# A minibinder against GDP-D-glucose phosphorylase 1

The target is GDP-D-glucose phosphorylase 1 from Diprioninae, possibly a single domain of it. Its site consists mostly of loops, where a small hydrophobic patch lies among acidic and polar side chains.

Target sequence: MSEISGITKVPTFRYEDKDFNLVVTTANGLKSRFDSFLTEKWQVARENGIFWVDLNIPKERTLPGNYGFLAQLHPDKGKKRRKLQVITSMLQPFDSREFNFTNLPNEEILFDVGNGDGNDIVAVNVSPSGKYHSLLIVERFKCLPQRATRHSIEKAVDLMLLSNSPYFRIIFNSSCAHASVNHLHWHLYYLKRDMPLESIKLNHLRGPVFMLKEFPAKGFCLKLSSFSDPNAIGDLVSWTYFIIDRLHKSEIPYSVCLTRAKENIGDNVYEDVRVYIWGRKPGTRVTNRFDFAPSVCEFFGHLIITSRQLYDELTEESVDKILNDLTSDSFSAVRDDVLGMDLNGKELIMAP

Starting binder, 93 residues: MRIVEEDGIKIRYENASKDEVKAVRAFARRVLRIARRKGKDDLKVVVVEKGDKFEITYRLGDKVAKVAVRSLKRADIIQAAEALGLIPKKEEE

Predicted complex (target, then binder):
């Protein structure tokens, strides 16, 4: 291979409102243009040896019980990774002396999703947790810390709608929520399983805000179906950011998951999009449960476990206790804040 | 030929699967939601399978919008709502 072959032109994925998928199904054999583009570029990167760690998931199981947790054994996860950045505060600024995404080699960048100037990109995760696991890095050259911005939420919602896969998930961990890099980024991945949070019962709180109470990780949810077109996407983004901005002001670490959603468990038609937001205690390693450090995947019900012993021993009861302990205080604080908010100039929207 | 009616949406189909019928119903319902929020309770919706597609006909008083659906794209909902006067038409370049 010549040295010239290491110079990779980064393509731009251009899209319009007409590319957005409103309803998706499991029976659709034709991938969207976005899903095809992402998965093909990712596969080329794998074939070119870009990843530091091969994906290896030798075992998986659903934990017995009421919540349907998916446990996966990832024995090689974390064997080679970027040096962990010490993040001690939600207010910690970006530090250009640490590793950051302005330094990515072009071969790690799959494509641009903005104007072609490299500000909004999709890149590989060099140590992936699943096939096609990628990073969405927005406002890259603004060098923003790991706190979600309105623009990054808008891009995440756009990409969710560009995909016609019901298994596509977009996830975020803030500063102090086990994020290892203090530079704004989201994760993209496909989890080919029916997950309870796609259809679980939600309790209405106020306006378009729902509570997730029937699950160990306590949190909040916004639904695309709560809003009317033509403003539905903009309103979803605005309300998501409104909740996140209050978490920022209260210095509460948080995680976010976007997923396609359906009316009933077992349905093959996904007519909705859910945005889950979990406030949590600051992310620390759980030393008594080595290699189990819950963050957004675990809050969504996907348990990534690196130790065979922990994989074999983990129970729904222990997961329930851990996730409740991490989220319950923040859940109560955010609930009370939402109930007390001044909605000046906003309409309260009831679910249909 | 089969005929089902649910949520004010009448669907006539023959070869489509139950999942395809559920998908087009969920899709067609979006215009009903827009109409309801505008206080229009008289929107009528009929879906007919035609070959490998569905045709959705919306009737709101004297206004009619038809959408031929091969895929479940948001843009088709916007265009139908514009044709019914439920949202303002955008100026195109």
């Amino acid at each position: 291979m010549s040295e010239i072959s290491g110079i990779t032109k980064v393509p731009t994925f251009r899209y319009e409102d007409k590319d957005f998928n409103l309803v998706v199904t499991t029976a659709n054999g034709l991938k969207s243009r976005f899903d095809s583009f992402l998965t093909e570029k990712w596969q080329v990167a794998r074939e070119n040896g870009i990843f530091w760690v091969d994906l290896n998931i030798p075992k998986e199981r659903t934990l017995p019980g009421n919540y349907g947790f998916l446990a996966q054994l990832h024995p090689d996860k974390g064997k080679k990774r970027r040096k962990l950045q010490v993040i001690t505060s939600m207010l910690q600024p970006f530090d250009s002396r640490e590793f950051n995404f302005t330094n990515l080699p072009n071969e790690e960048i799959l494509f641009d999703v903005g104007n072609g100037d490299g500000n909004d990109i999709v890149a590989v995760n060099v140590s992936p947790s699943g096939k096609y696991h990628s990073l969405l890095i927005v406002e890259r050259f603004k060098c923003l810390p790991q706190r979600a911005t309105r623009h990054s939420i808008e891009k995440a919602v756009d990409l969710m709608l560009l995909s016609n896969s019901p298994y596509f998930r977009i996830i975020f961990n803030s500063s102090c929520a086990h994020a290892s890099v203090n530079h704004l980024h989201w994760h993209l991945y496909y989890l080919k399983r029916d997950m309870p949070l796609e259809s679980i019962k939600l309790n209405h709180l106020r306006g378009p805000v729902f509570m997730l109470k029937e699950f160990p990780a306590k949190g909040f949810c916004l639904k695309l179906s709560s809003f009317s077109d033509p403003n539905a996407i903009g309103d979803l983004v605005s309300w998501t950011y409104f909740i996140i901005d209050r978490l920022h002001k209260s210095e509460i670490p948080y995680s976010v998951c976007l997923t396609r959603a359906k009316e009933n468990i077992g349905d093959n038609v996904y007519e909705d999009v859910r945005v889950y937001i979990w406030g949590r205690k600051p992310g620390t390693r759980v030393t008594n449960r080595f290699d189990f450090a819950p963050s957004v995947c675990e809050f969504f019900g996907h348990l990534i476990i690196t130790s065979r012993q922990l994989y074999d021993e983990l129970t729904e009861e222990s997961v329930d206790k851990i996730l409740n302990d991490l989220t319950s205080d923040s859940f109560s604080a955010v609930r009370d804040d939402v109930l007390g908010m001044d909605l000046n100039g906003k309409e309260l929207i009831m679910a249909p | 030929m089969r005929i089902v009616e649910e949520d004010g949406i009448k669907i006539r189909y023959e070869n489509a699967s139950k999942d395809e019928v559920k998908a087009v119903r969920a899709f067609a319902r979006r215009v009903l939601r827009i109409a309801r929020r505008k206080g229009k309770d008289d929107l009528k919706v009929v879906v007919v399978e035609k070959g490998d597609k569905f045709e959705i006909t919306y009737r709101l008083g004297d206004k009619v919008a038809k959408v031929a659906v091969r895929s479940l794209k948001r843009a088709d909902i916007i265009q139908a709502a514009e044709a019914l006067g439920l949202i303002p038409k955008k100026e195109e370049e």

All structures and outcomes here come from computational prediction, and real binding may differ.

The binder's first helix runs past target L22, V23, S228 and the stretch from D267 to E271. A loop and the start of its second helix form backbone hydrogen bonds with target L22 and F20. Each variant is made from, and compared with, the best design so far, called the template.

## The two helices and the loop before helix 2

Variant 1 combines R37K in helix 1 with L72I in the loop, and predicted binding is greatly reduced. In the template, binder R37 hydrogen-bonds to target S228, while binder L72 pairs its backbone with target L22 and rests against V23. The variant has no reliable pose. Lysine's shorter reach or isoleucine's branching near the backbone could be responsible.

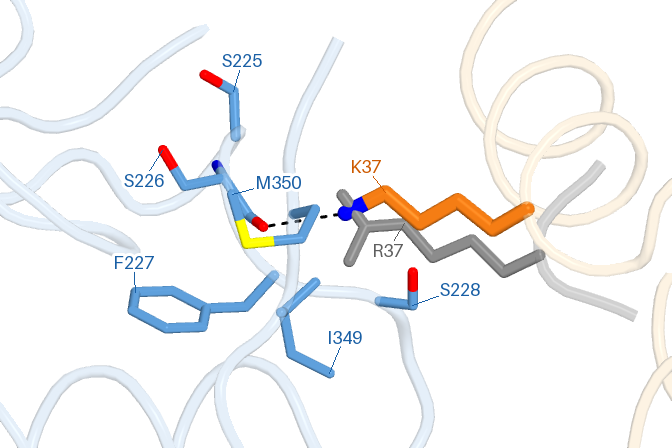
R37K near target S225 to S228, with the old side chain gray, the new one orange and target residues blue. These views use one predicted model apiece and draw its polar contacts as dashes; the description keeps to bonds found in a majority of the models.

Variant 2, with R74K and I77L in helix 2, is superior by the score. Binder K74 keeps arginine's salt bridge to target D17 and backbone bond to F20, gives up links to target D229 and P230, and adds packing against F20 and L22. Where I77 only grazed target L22, L77 lies against both L22 and D229. Binder R30 trades a bond to target E271 for a salt bridge with D229, while binder K73 and I78 lose links to target N21 and D229, respectively. Closer packing around target L22 may explain the gain. Both substitutions enter the template.

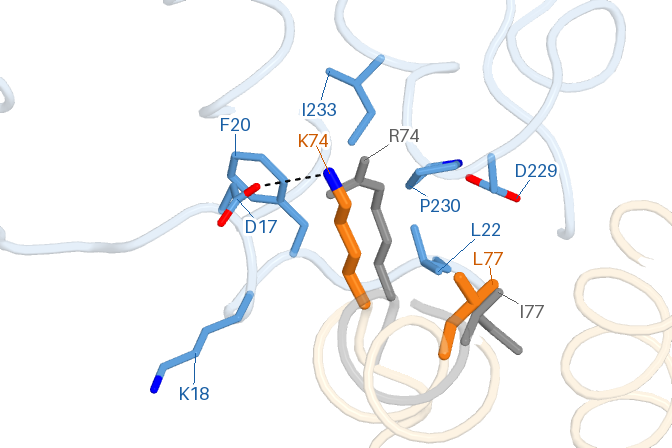
R74K and I77L among target D17, F20, L22, D229 and I233.

## Helix 1 and the residues around the backbone pairing

Variant 3 places K22L in helix 1, and predicted binding is reduced. The binder's lysine forms a salt bridge with target D267 and touches V269; leucine merely brushes V269. The loss of the charge pair is the likely cause.

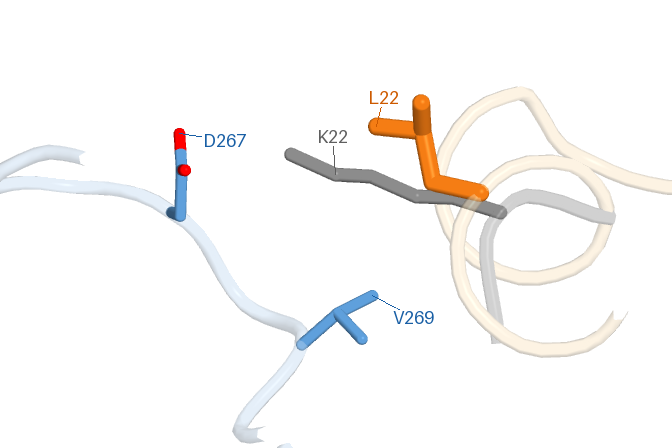
K22L beside target D267 and V269.

With R33I in helix 1 and A75Q in helix 2, variant 4 is inferior by the score. Binder R33 hydrogen-bonds to the backbone of target S225 and F227, which an isoleucine side chain cannot do. Binder Q75 still touches target K18 but lacks alanine's backbone bond to it. Either loss could outweigh the bond that binder R30 regains with target E271.

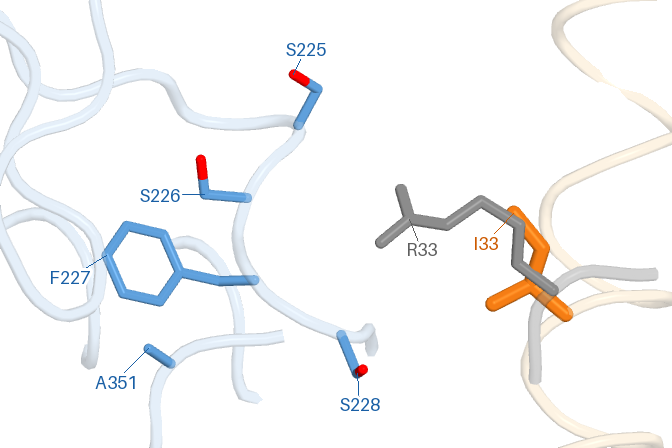
R33I near target S225 to S228.

Variant 5 pairs R30K with L72I, and predicted binding is sharply reduced. Binder R30 ordinarily lies against target L22 and pairs its charge with D229, but this variant cannot be placed with confidence. Its overlap with variant 1 casts suspicion on L72I, although that substitution is never tested alone.

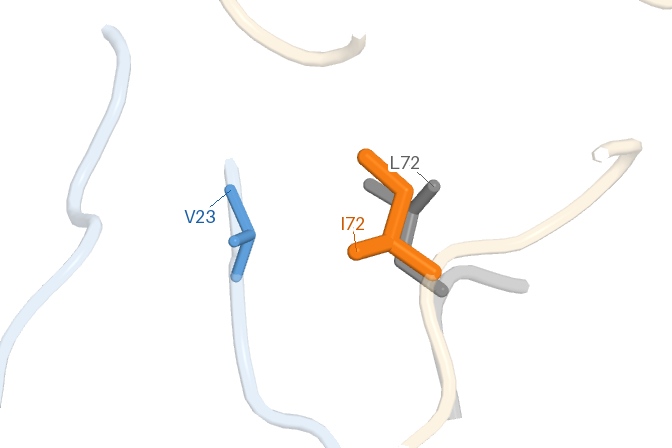
L72I next to target V23.

R30M and I34N, both in helix 1, make variant 6 far inferior by the score. No dependable pose emerges. Methionine cannot keep binder R30's salt bridge to target D229, and asparagine puts a polar group where binder I34 rests against that same aspartate, so either may contribute.

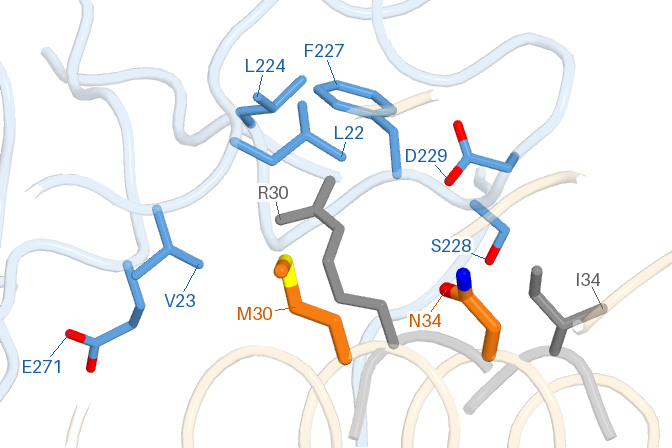
R30M and I34N near target L22, V23, D229 and E271.

## The start of helix 2 and the tail

Variant 7 carries A75L alone, and predicted binding is greatly reduced. Binder A75 sits against target K18 and shares a backbone hydrogen bond with it. The variant's placement is uncertain, but leucine may be too bulky for so close an approach.

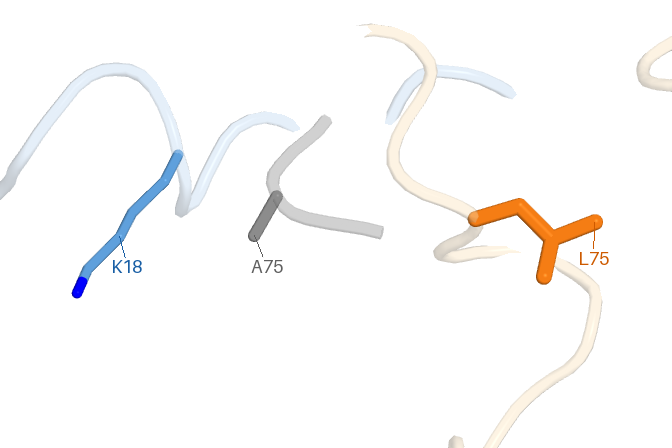
A75L beside target K18, with the variant laid onto the template's pose.

Variant 8, K90Y in the binder's tail, is far inferior by the score and has no trustworthy pose. K90 makes no lasting contact with the target, so the contacts do not explain this result.

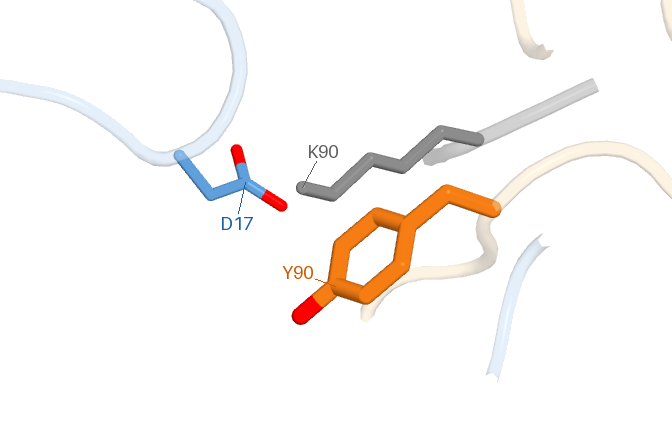
K90Y and target D17, with the variant overlaid on the template's pose.

With K74T, variant 9's predicted binding is severely reduced. Binder K74 reaches target D17 with its charge and also lies against F20, L22 and I233. Short, neutral threonine probably cannot fill both roles, though there is no reliable pose to confirm this.

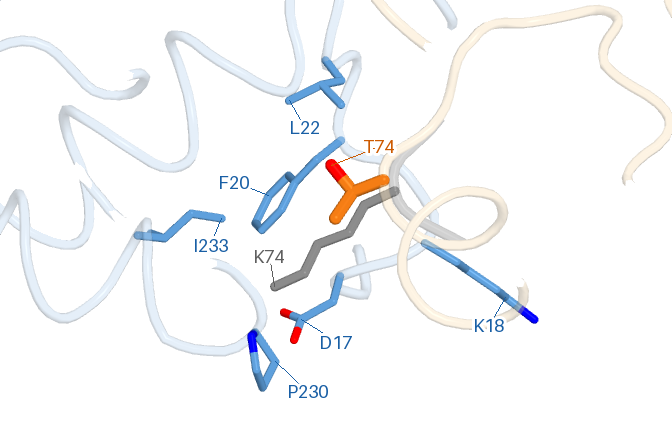
K74T among target D17, F20, L22 and I233.

## The loop at target V23 and its neighbours

Variant 10 introduces L72F, and predicted binding is greatly improved. Binder F72 has the same partners as leucine: target L22 through the backbone and V23 through packing. The contacts alone therefore do not explain the gain, but a broad aromatic ring may cover the valine better or steady the loop. L72F joins the template.

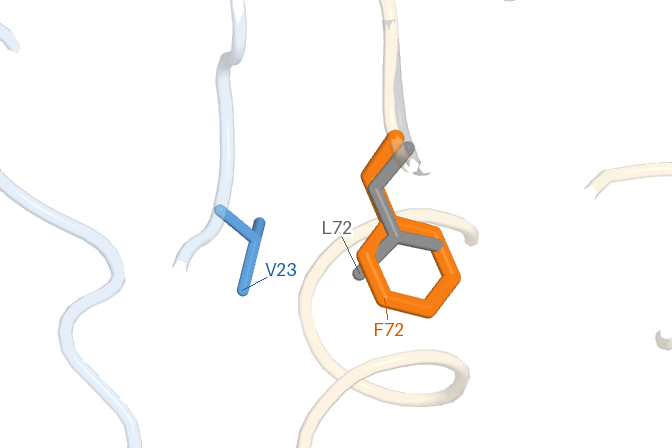
L72F next to target V23.

Variant 11 combines I34R in helix 1 with K73S in the loop and is far inferior by the score. Binder R34 keeps contact with target D229 and adds a hydrogen bond to its backbone. However, binder K73 spans target K18, D19 and N21, whereas serine touches only K18, and binder R33 loses its bond to target S225. The shorter loop side chain, the larger helix side chain or both may be at fault.

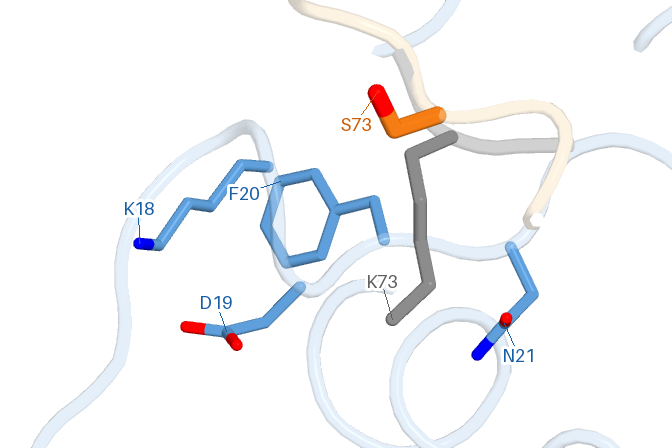
K73S alongside target K18 to N21.

In variant 12, F72L and L77A leave predicted binding greatly reduced. There is no convincing pose. The first substitution undoes the gain of variant 10, and the second removes most of a side chain that meets target L22 and D229, plausibly thinning the hydrophobic centre further.

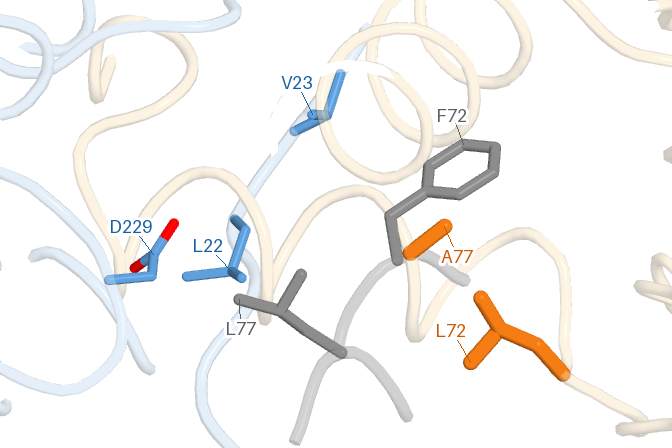
F72L and L77A near target L22, V23 and D229, with the variant laid onto the template's pose.

Variant 13 has A23Y in helix 1 and S71L in the loop, and is inferior by the score. Binder A23 touches target V269, while tyrosine reaches target V23, V24 and T25 instead. Binder S71 has no steady partner, but L71 meets target L30, as does binder R70, and binder E20 gains target A27. Meanwhile, binder K22, F27 and R33 lose contacts with target V269, L22 and S225, respectively. The larger residues may draw the binder toward new contacts at the expense of more useful ones.

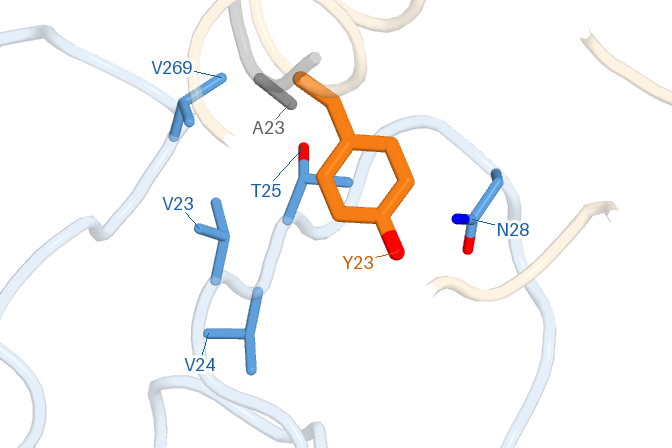
A23Y near target V23, V24, T25 and V269.

Variant 14 pairs S71E with A75G, and predicted binding is improved. Binder E71 gains a hydrogen bond to target N164. In the current template, binder A75 only rests against target K18, whereas G75 forms a backbone hydrogen bond with it, perhaps because glycine allows a closer approach. Their contributions cannot be separated, and both substitutions are kept.

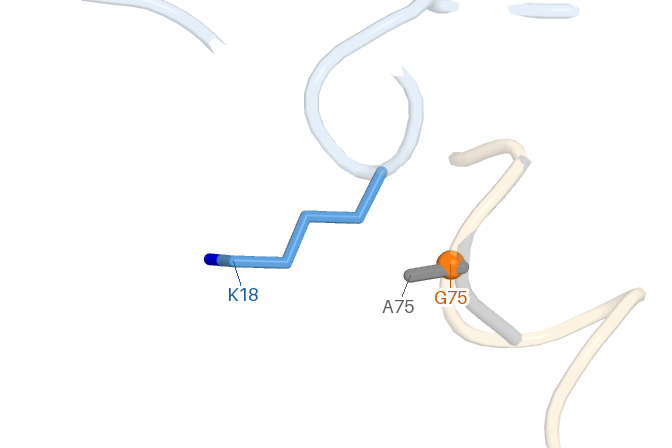
A75G beside target K18.

## The whole interface

Variant 14 is the best design overall. It carries S71E, L72F, R74K, A75G and I77L, and its predicted binding is greatly improved over the start, with a confidently modelled interface.

Final binder: MRIVEEDGIKIRYENASKDEVKAVRAFARRVLRIARRKGKDDLKVVVVEKGDKFEITYRLGDKVAKVAVREFKKGDLIQAAEALGLIPKKEEE

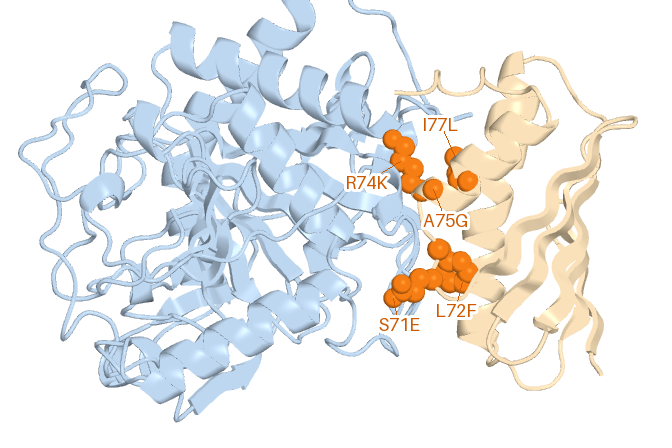
The final complex, with the target pale blue, the binder pale orange and side chains that differ from the start as orange spheres.

The predictions favor a binder whose positions 72, 74 and 75 pair their backbones with target L22, F20 and K18. The clearest preferences are phenylalanine over leucine at 72, lysine over threonine at 74, and a small residue at 75. Binder F27 and L77 cover target L22, and binder E71 reaches target N164, although L77 and E71 are each favored only as part of a pair of substitutions.

Around this centre, the preferred designs meet the target's acids with long basic side chains: binder K22 with target D267, R29 with E271, R30 with D229 and K74 with D17. The predictions argue against removing the charge at binder position 22, shortening the lysine at 74 or adding bulk at 75. Paired substitutions add weaker warnings against isoleucine at 72, replacing R30 or R33, and large hydrophobic residues at 23 and 71 that displace existing contacts.